# Reading a helical CARD surface: which side chains suit a small binder?

The target is a CARD domain-containing protein from Percomorphaceae, a group of spiny-rayed fishes. The site poses a mixed chemical problem. One target helix offers apolar surface (F5, F11, A12, I13) interspersed with charge (R9, R14, E19), and R65 adds another positive charge nearby. Alongside lies the end of another helix and the loop after it, residues E88 to C94, where much of what is on offer is backbone. A binder has to cover the greasy parts without leaving the charges unanswered.

The binder is an 88-residue minibinder that faces this site with its helix 1, the loop that follows, and its helix 4. Every structure here is a model, and every effect comes from comparing how a structure prediction model rates the interfaces; nothing has been measured.

Target sequence: MTTTFHHSRLFAIRCSFIEGVSAPVLKSLLDKLFEETVMNDSERESADEMQNKRDKARSVIDTVRKKGDAASSKMIKALCDLDHFLCEHLGLICS

Starting binder, the first current lead: NLLMKKAVLKSIRNHARAATIIIRLEEGEEEKEAEEYEIMSEKELVIASKKLIKYAKSKKDLSKEAQEFVDMQIKLLEKYLKILEALN

Predicted structure:
């Protein structure tokens, strides 16, 4: 039936991610998503051009979640590898 | 401490919103933010959160993945509600 999984989870915690991610973690996340071809060159450049952390975080999560479950799964894994505490706080992994 | 209380309320709003969004999607609603938690007073938020916790715990027809996510959000919501009570 209907699957509401990885991209839906990103949507559900979208605001929390934007508020909670640190600038260093966001930078590493952007690099990782590019390395794994989740985000292309144009999308990475667009996110990098944002002046503040919140706009950059918004750009990243909205770009990825709109690409579907495979991309969203890669983002969740990368985020949890980079910042386990944030992932626990967001409720994306068990503590 | 007013600053700590603000942070706790923000956490409560965030977890209530996340659980509500997934429950609504599982019930067939369109993907849509749950903005109501942002405009609630502290009293309204506590009442709504306790109702959400009861509803979510009684829900039996969520997919496995949705159930796991909602359970984690509810666990965190309960945690921050207890912290809020301790601050009051």
């Amino acid at each position: 039936m209907t699957t509401t999984f990885h991209h839906s989870r990103l949507f559900a915690i979208r605001c929390s991610f934007i508020e909670g991610v640190s600038a260093p973690v966001l930078k590493s996340l952007l690099d990782k998503l590019f390395e794994e071809t989740v985000m292309n060159d144009s999308e990475r450049e667009s996110a990098d051009e944002m002046q503040n952390k919140r706009d950059k975080a918004r750009s990243v999560i909205d770009t990825v979640r709109k690409k579907g479950d495979a991309a969203s799964s890669k983002m969740i894994k990368a985020l949890c590898d980079l910042d386990h505490f944030l992932c626990e706080h967001l409720g994306l992994i068990c503590s | 401490n007013l600053l700590m209380k603000k942070a706790v309320l923000k956490s409560i709003r965030n977890h209530a919103r996340a659980a509500t969004i997934i429950i609504r999607l599982e019930e067939g609603e369109e993907e849509k933010e749950a903005e109501e938690y942002e405009i609630m007073s502290e009293k309204e938020l506590v009442i709504a959160s306790k109702k959400l916790i009861k509803y979510a715990k009684s829900k039996k027809d969520l997919s496995k993945e949705a159930q796991e996510f909602v359970d984690m959000q509810i666990k965190l919501l309960e945690k921050y509600l207890k912290i809020l009570e301790a601050l009051n």

Each candidate below is compared with the current lead at that point.

## S11M, E26Q and M72I

This candidate combines S11M and E26Q in helix 1 with M72I in helix 4. Its predicted binding is stronger, so it becomes the current lead. S11 hardly reaches the target's H89, whereas M11 packs against it. Position 26 has no steady contact before or after. M72 lies against G91, L92, I93 and C94, and I72 keeps only G91 and C94. The larger apolar side chain at 11 may help, but the three effects can't be separated.

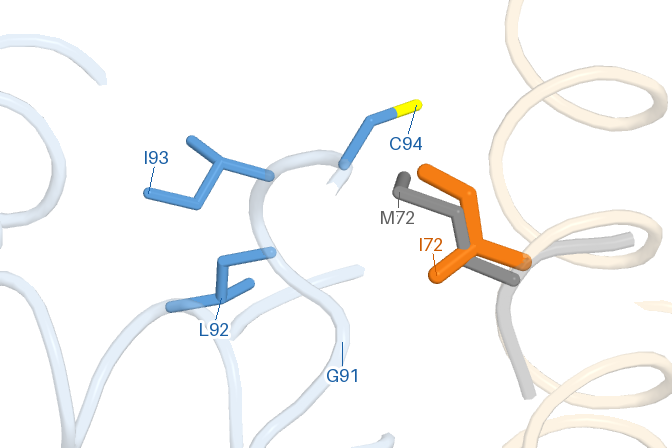
M72I beside the target's G91, L92, I93 and C94, with the old side chain in gray, the new one in orange and target residues in blue. Dashes in these pictures mark polar contacts in a single prediction; the description keeps to bonds found in a majority of the models.

## R17F, E31D and E33D

R17F sits in helix 1, and E31D and E33D in the loop after it. The candidate is predicted to bind much worse, and the current lead stays. E31 packs on the target's F11 and forms a salt bridge with R65; E33 packs on F11 and pairs with R14. With aspartate, both salt bridges disappear. F17 does gain packing on F11 and A12. Aspartate is shorter, so a loss of reach is the likely problem, though F17 may contribute.

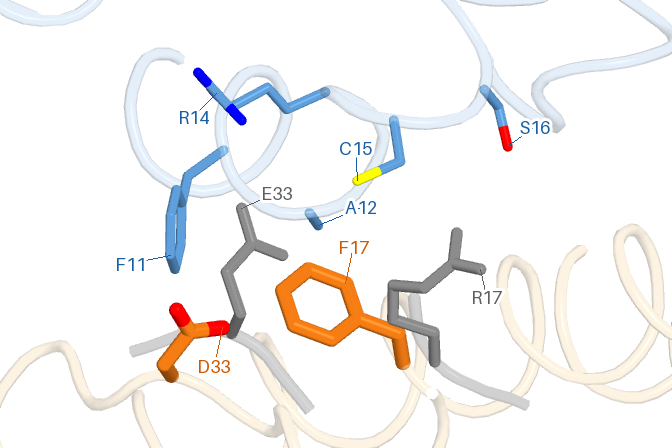
R17F and E33D near the target's F11, A12, R14, C15 and S16.

## E33D, A66M and F69Y

Here E33D returns, joined by A66M and F69Y in helix 4. The mutations are expected to reduce affinity, and the lead is kept. D33 again loses the salt bridge with the target's R14. M66 packs on F5, as A66 does. Y69 stays on F5 and R9 but gives up A12 and I13. The lost charge pair and the added polarity at 69 are both plausible causes, and this candidate can't rank them.

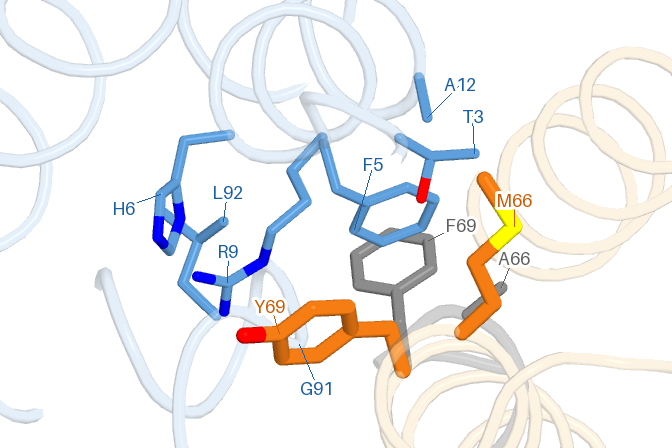
F69Y and A66M with the target's F5, R9, A12 and G91 among the residues drawn.

## E31Q, E33K and F69L

This candidate changes both loop glutamates, with E31Q and E33K, and adds F69L in helix 4. Predicted binding is much weaker, so the lead doesn't change. The model no longer settles on a dependable placement, which leaves no new contacts to interpret. In the lead, E31 and E33 pair with the target's R65 and R14, while F69 covers F5, R9, A12 and I13. K33 would bring positive charge towards an arginine, a likely source of repulsion.

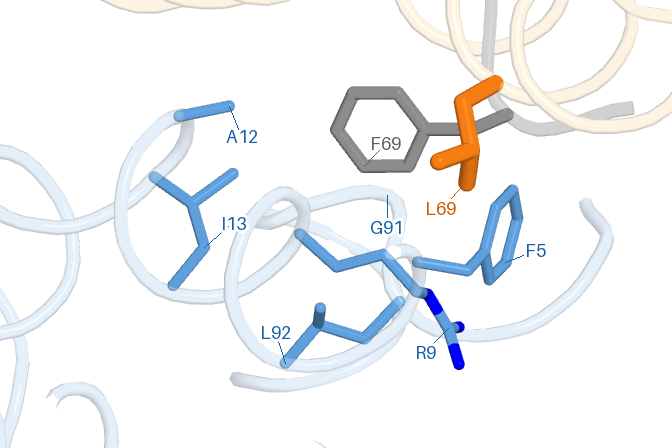
F69L against the target's F5, R9, A12, I13, G91 and L92.

## K10R and I22F

Both mutations, K10R and I22F, are in helix 1. Together they are expected to enhance affinity, and this candidate takes over as the current lead. R10 keeps the salt bridge that K10 makes with the target's E19. F22 holds on to F5, S8 and A12 and adds R9. Nearby, L25 now packs on S8 and F11, while F69 lets go of F5 and I13. The larger apolar ring at 22 probably covers this patch better, though the pair isn't tested apart.

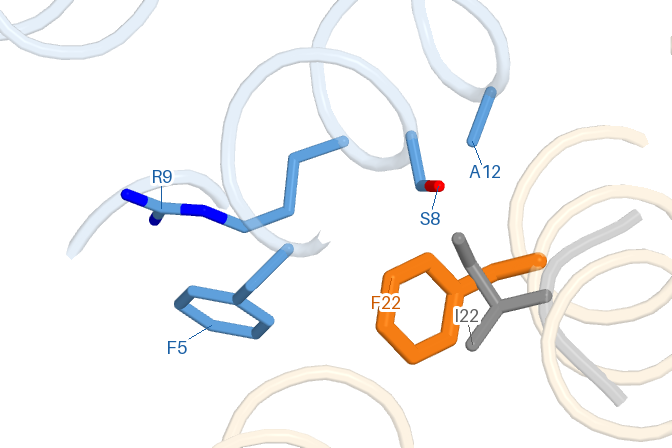
I22F over the target's F5, S8, R9 and A12.

## A18V and L25Q

A18V and L25Q are also in helix 1. Predicted binding is about the same, so the lead stays in place. A18 only grazes the target's A12 and I13, and V18 packs on both. Q25 keeps L25's contacts with S8 and F11, and its side chain hydrogen-bonds to the backbone of S8. That new bond may offset the loss of an apolar side chain.

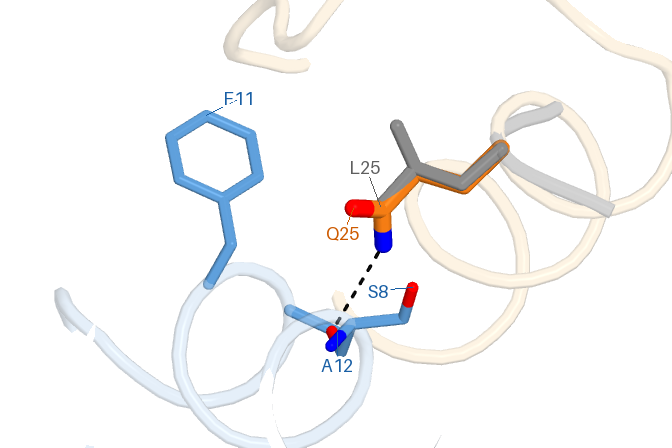
L25Q with the target's S8, F11 and A12.

## E65Q and F69M

Two helix 4 positions change here, through E65Q and F69M. The candidate is predicted to bind about as well as the lead, which is retained. Q65 still packs on the target's F5, so the charge of E65 seems dispensable. M69 stays on R9 and exchanges A12 for F5. Methionine is also large and apolar, which probably explains why it can stand in for phenylalanine.

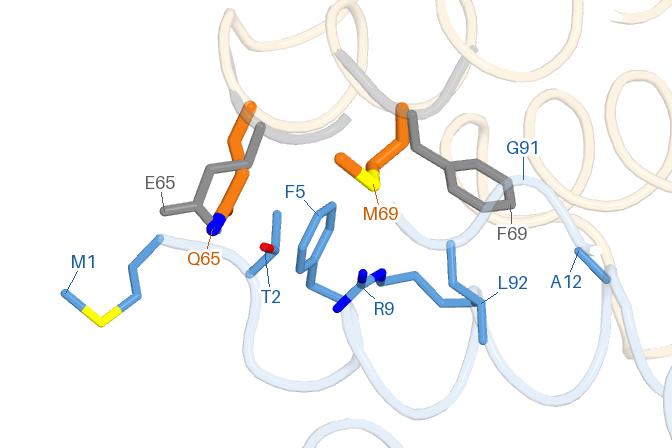
F69M and E65Q near the target's F5, R9, A12 and G91, among others.

## R10Y, R17Y and E65Y

Three tyrosines come in together: R10Y and R17Y in helix 1, and E65Y in helix 4. Predicted binding is much weaker, and the lead is unchanged. R10's salt bridge with the target's E19 is reduced to a graze by Y10. R17's hydrogen bond to S16 is lost, while Y65 stays on F5. Tyrosine carries no positive charge to answer E19, which is one likely cause among the three changes.

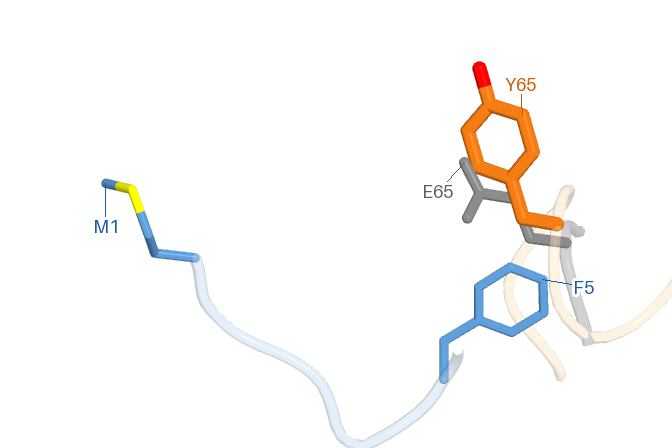
E65Y beside the target's M1 and F5.

## N14D and F22K

N14D and F22K both fall in helix 1. This pair is predicted to bind far worse, so the lead holds. F22 packs on the target's F5, S8, R9 and A12; K22 keeps only a hydrogen bond to S8. D14 gives up N14's hydrogen bond to E19 and packs on S16 instead. A charged lysine is a poor replacement for an aromatic ring on this largely apolar patch, particularly near R9.

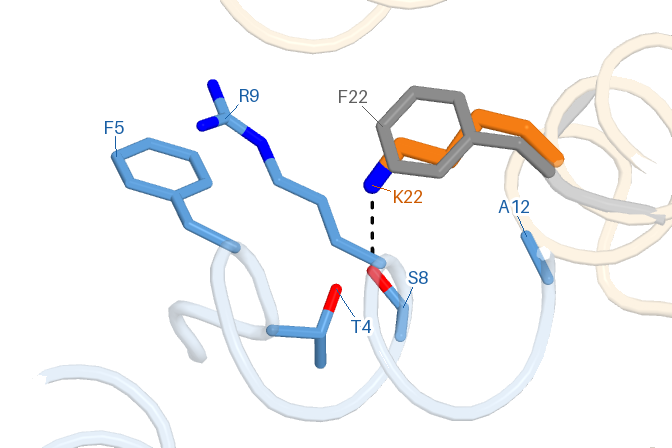
F22K among the target's T4, F5, S8, R9 and A12.

## R17E and Q73E

R17E is in helix 1 and Q73E in helix 4. The candidate is expected to show reduced affinity and doesn't replace the lead. E17 has no steady contact, where R17 hydrogen-bonds to the target's S16. The side chain of Q73 hydrogen-bonds to the backbone of L90 and G91, and E73 merely brushes that stretch. Replacing a neutral amide with a charged acid probably costs those bonds, though R17E may share the blame.

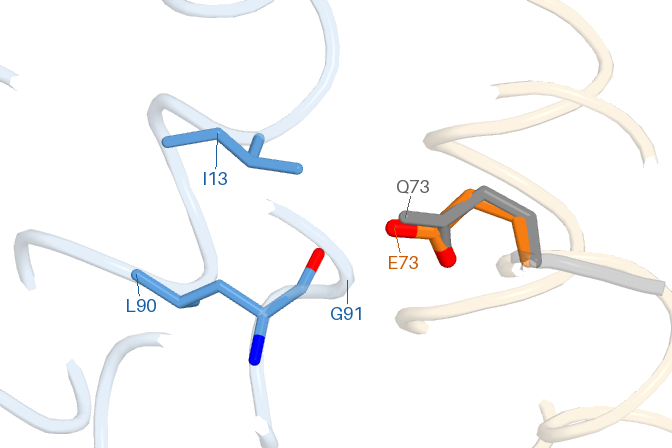
Q73E next to the target's I13, L90 and G91.

## F22Q, L25A and E31D

F22Q and L25A alter helix 1, and E31D the loop. Predicted binding is far weaker, and the lead remains. Once again the model offers no placement firm enough to read contacts from. What is at stake is F22's packing on the target's F5, S8, R9 and A12, L25's on S8 and F11, and E31's salt bridge with R65. Less apolar surface and a shorter acid could each contribute.

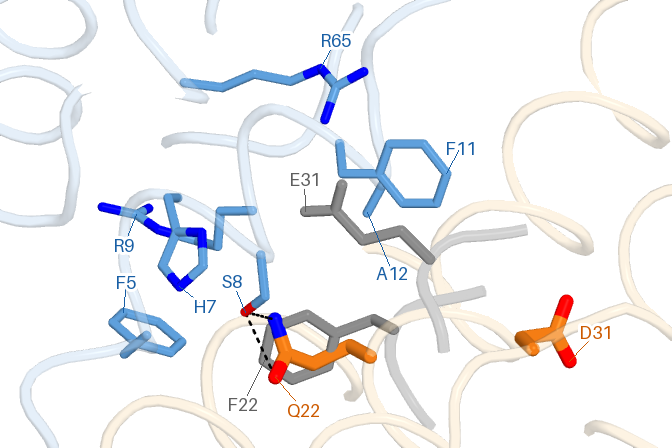
F22Q and E31D with the target's F5, S8, R9, F11 and R65 among the residues drawn.

## R10K and R17K

Two helix 1 arginines become lysines, R10K and R17K. The candidate is predicted to bind about equally well, and the lead is kept. K10 retains the salt bridge with the target's E19. K17 loses the hydrogen bond to S16 and only skims A12 and C15. Positive charge is preserved at both positions, which probably matters more than that one hydrogen bond.

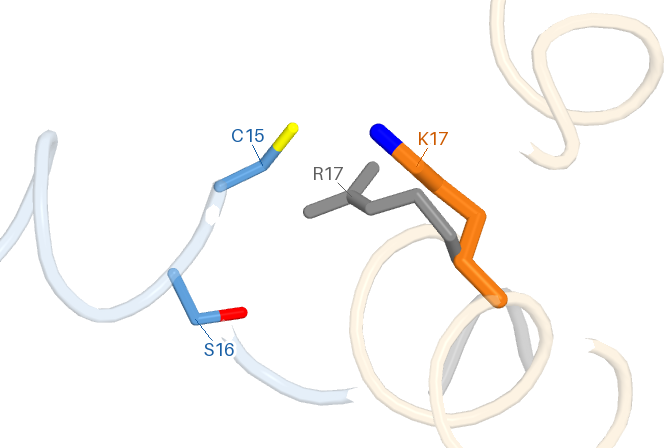
R17K beside the target's C15 and S16.

## H15L, E33Q and A66I

H15L is in helix 1, E33Q in the loop and A66I in helix 4. Together they are predicted to bind much worse, leaving the lead as it was. H15's side chain hydrogen-bonds to the backbone of the target's H89, and L15 can't. Q33 still packs on F11 but has no charge to pair with R14. I66 gains packing on F5, yet L25 loses S8 and F11. The lost polar and charged contacts are the likeliest reasons.

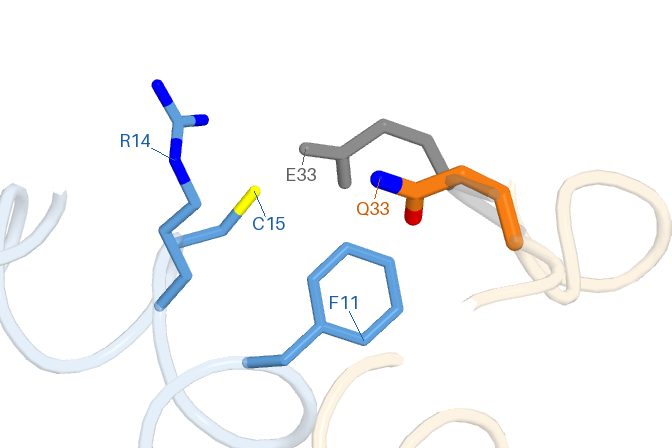
E33Q near the target's F11, R14 and C15.

## F22I and I72T

F22I in helix 1 is paired with I72T in helix 4. Predicted binding is weaker, so the lead stands. I22 keeps the target's S8 and A12 but loses F5 and R9. T72 keeps G91 and loses C94, and L25 drops its contacts with S8 and F11. Both new side chains offer less apolar surface, a probable cause that can't be assigned to either one alone.

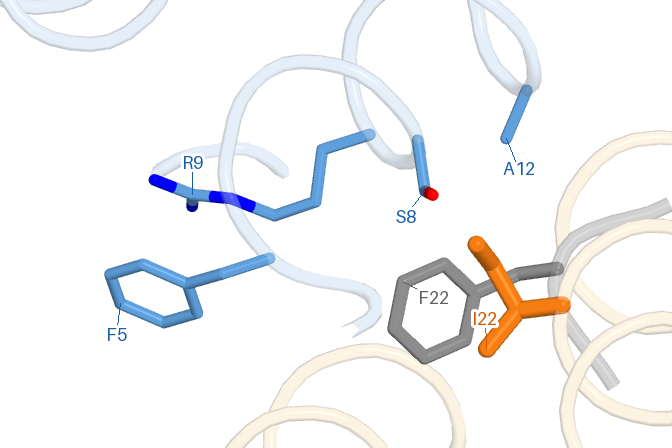
F22I over the target's F5, S8, R9 and A12.

## H15L and L25W

H15L appears again, now with L25W, both in helix 1. The candidate is expected to bind far worse, and the lead isn't replaced. L15 loses the hydrogen bond to the backbone of the target's H89. W25 reaches F5 and keeps S8 but leaves F11, while F22 loses R9 and A12. The bulk of tryptophan may disturb its neighbors, on top of the lost hydrogen bond.

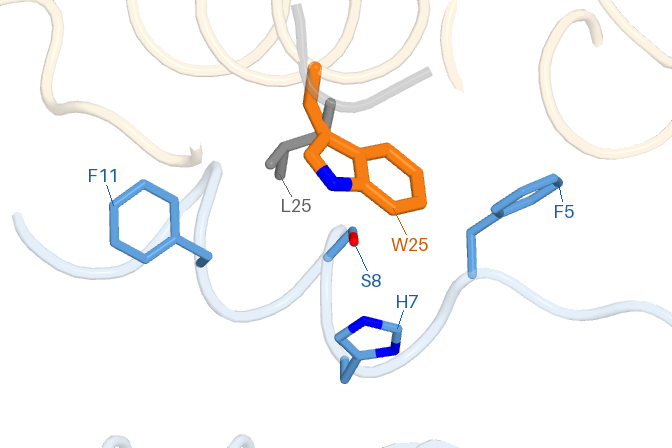
L25W with the target's F5, H7, S8 and F11.

## A18T, F69W and L76T

A18T sits in helix 1, F69W and L76T in helix 4. This candidate is predicted to bind worse, and the lead stays. That is hard to read from the new contacts alone: T18 and W69 each gain packing and a side-chain hydrogen bond to the target's backbone, at A12 and G91 respectively. T76 loses only L76's faint touches. However, F22 lets go of A12, I72 of G91, and Q73 of its bond to L90, so the large W69 may be crowding the interface.

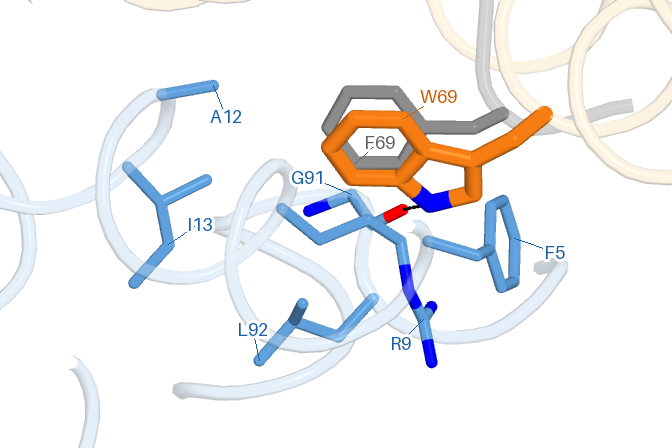
F69W among the target's F5, R9, A12, I13, G91 and L92.

## M11Y, H15Y and K75R

M11Y and H15Y are in helix 1, K75R in helix 4. Predicted binding is essentially unchanged, and so is the lead. Y11 packs on the target's H89, as M11 does. Y15 keeps the hydrogen bond to H89's backbone and adds packing and a hydrogen bond to H89 itself. Position 75 touches nothing steadily. The contacts don't show why the additions at 15 bring no predicted gain.

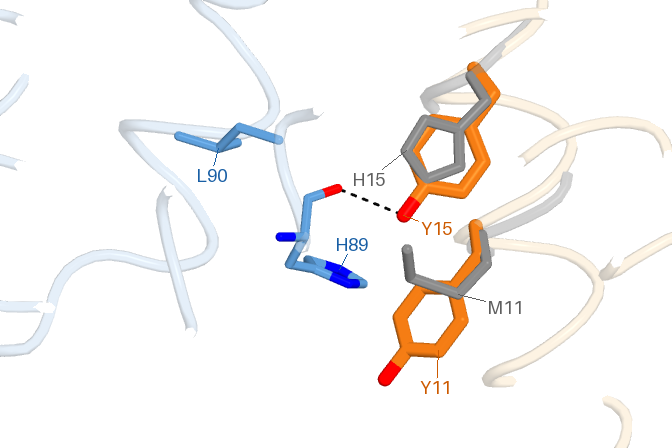
H15Y and M11Y around the target's H89 and L90.

## N14D, A18S and L76Q

N14D and A18S are in helix 1, L76Q in helix 4. The candidate is predicted to bind about as well as the lead, which is retained. D14 loses the hydrogen bond to the target's E19, and Q76 has no steady contact. S18's side chain gains a hydrogen bond to the backbone of A12, which may balance the losses.

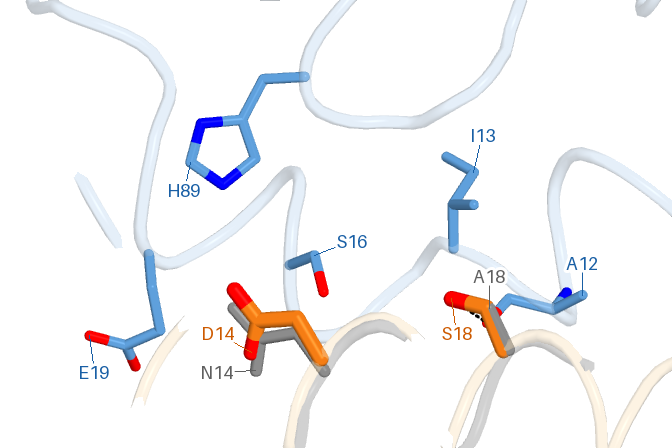
A18S and N14D with the target's A12, I13, S16, E19 and H89.

## The best design overall

The best design is the lead set by K10R and I22F, which also carries S11M, E26Q and M72I. Its predicted binding is stronger than that of the starting binder.

Final sequence: NLLMKKAVLRMIRNHARAATIFIRLQEGEEEKEAEEYEIMSEKELVIASKKLIKYAKSKKDLSKEAQEFVDIQIKLLEKYLKILEALN

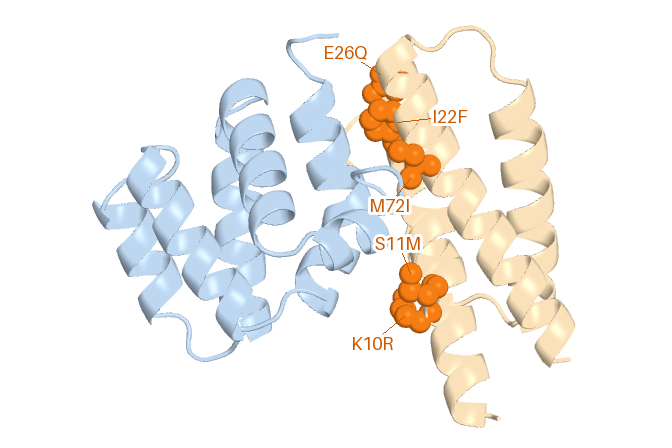
The whole final complex, with the target in pale blue, the binder in pale orange and the side chains that differ from the start as orange spheres.

## What this target wants from a binder

The predictions favor a large apolar side chain at binder position 22, over the target's F5, S8, R9 and A12. Phenylalanine is the best seen; isoleucine, lysine and glutamine all appear in weaker candidates, though never alone. Position 69 also favors apolar bulk: methionine matches phenylalanine, while tyrosine, tryptophan and leucine occur only in weaker combinations.

In the loop, glutamate is favored at 31 and 33, facing R65 and R14. Every candidate that shortens, neutralizes or reverses either one is predicted to be weaker, always with other changes present. At position 10, a positive charge suits E19, and lysine or arginine will do. Position 17 accepts either as well.

Near the target's loop, side chains that can hydrogen-bond to the backbone look useful: glutamine at 73, and histidine or tyrosine at 15. Leucine at 15 appears only in much weaker candidates. Methionine or tyrosine suits position 11, against H89. Position 25 tolerates leucine or glutamine, but alanine and tryptophan come with losses.

Positions 14, 18, 65 and 76 look more forgiving, since some changes there cost nothing in the predictions. The main things to avoid are a lysine in the apolar patch, shortened or missing acids opposite the arginines, and the assumption that more contacts mean better predicted binding.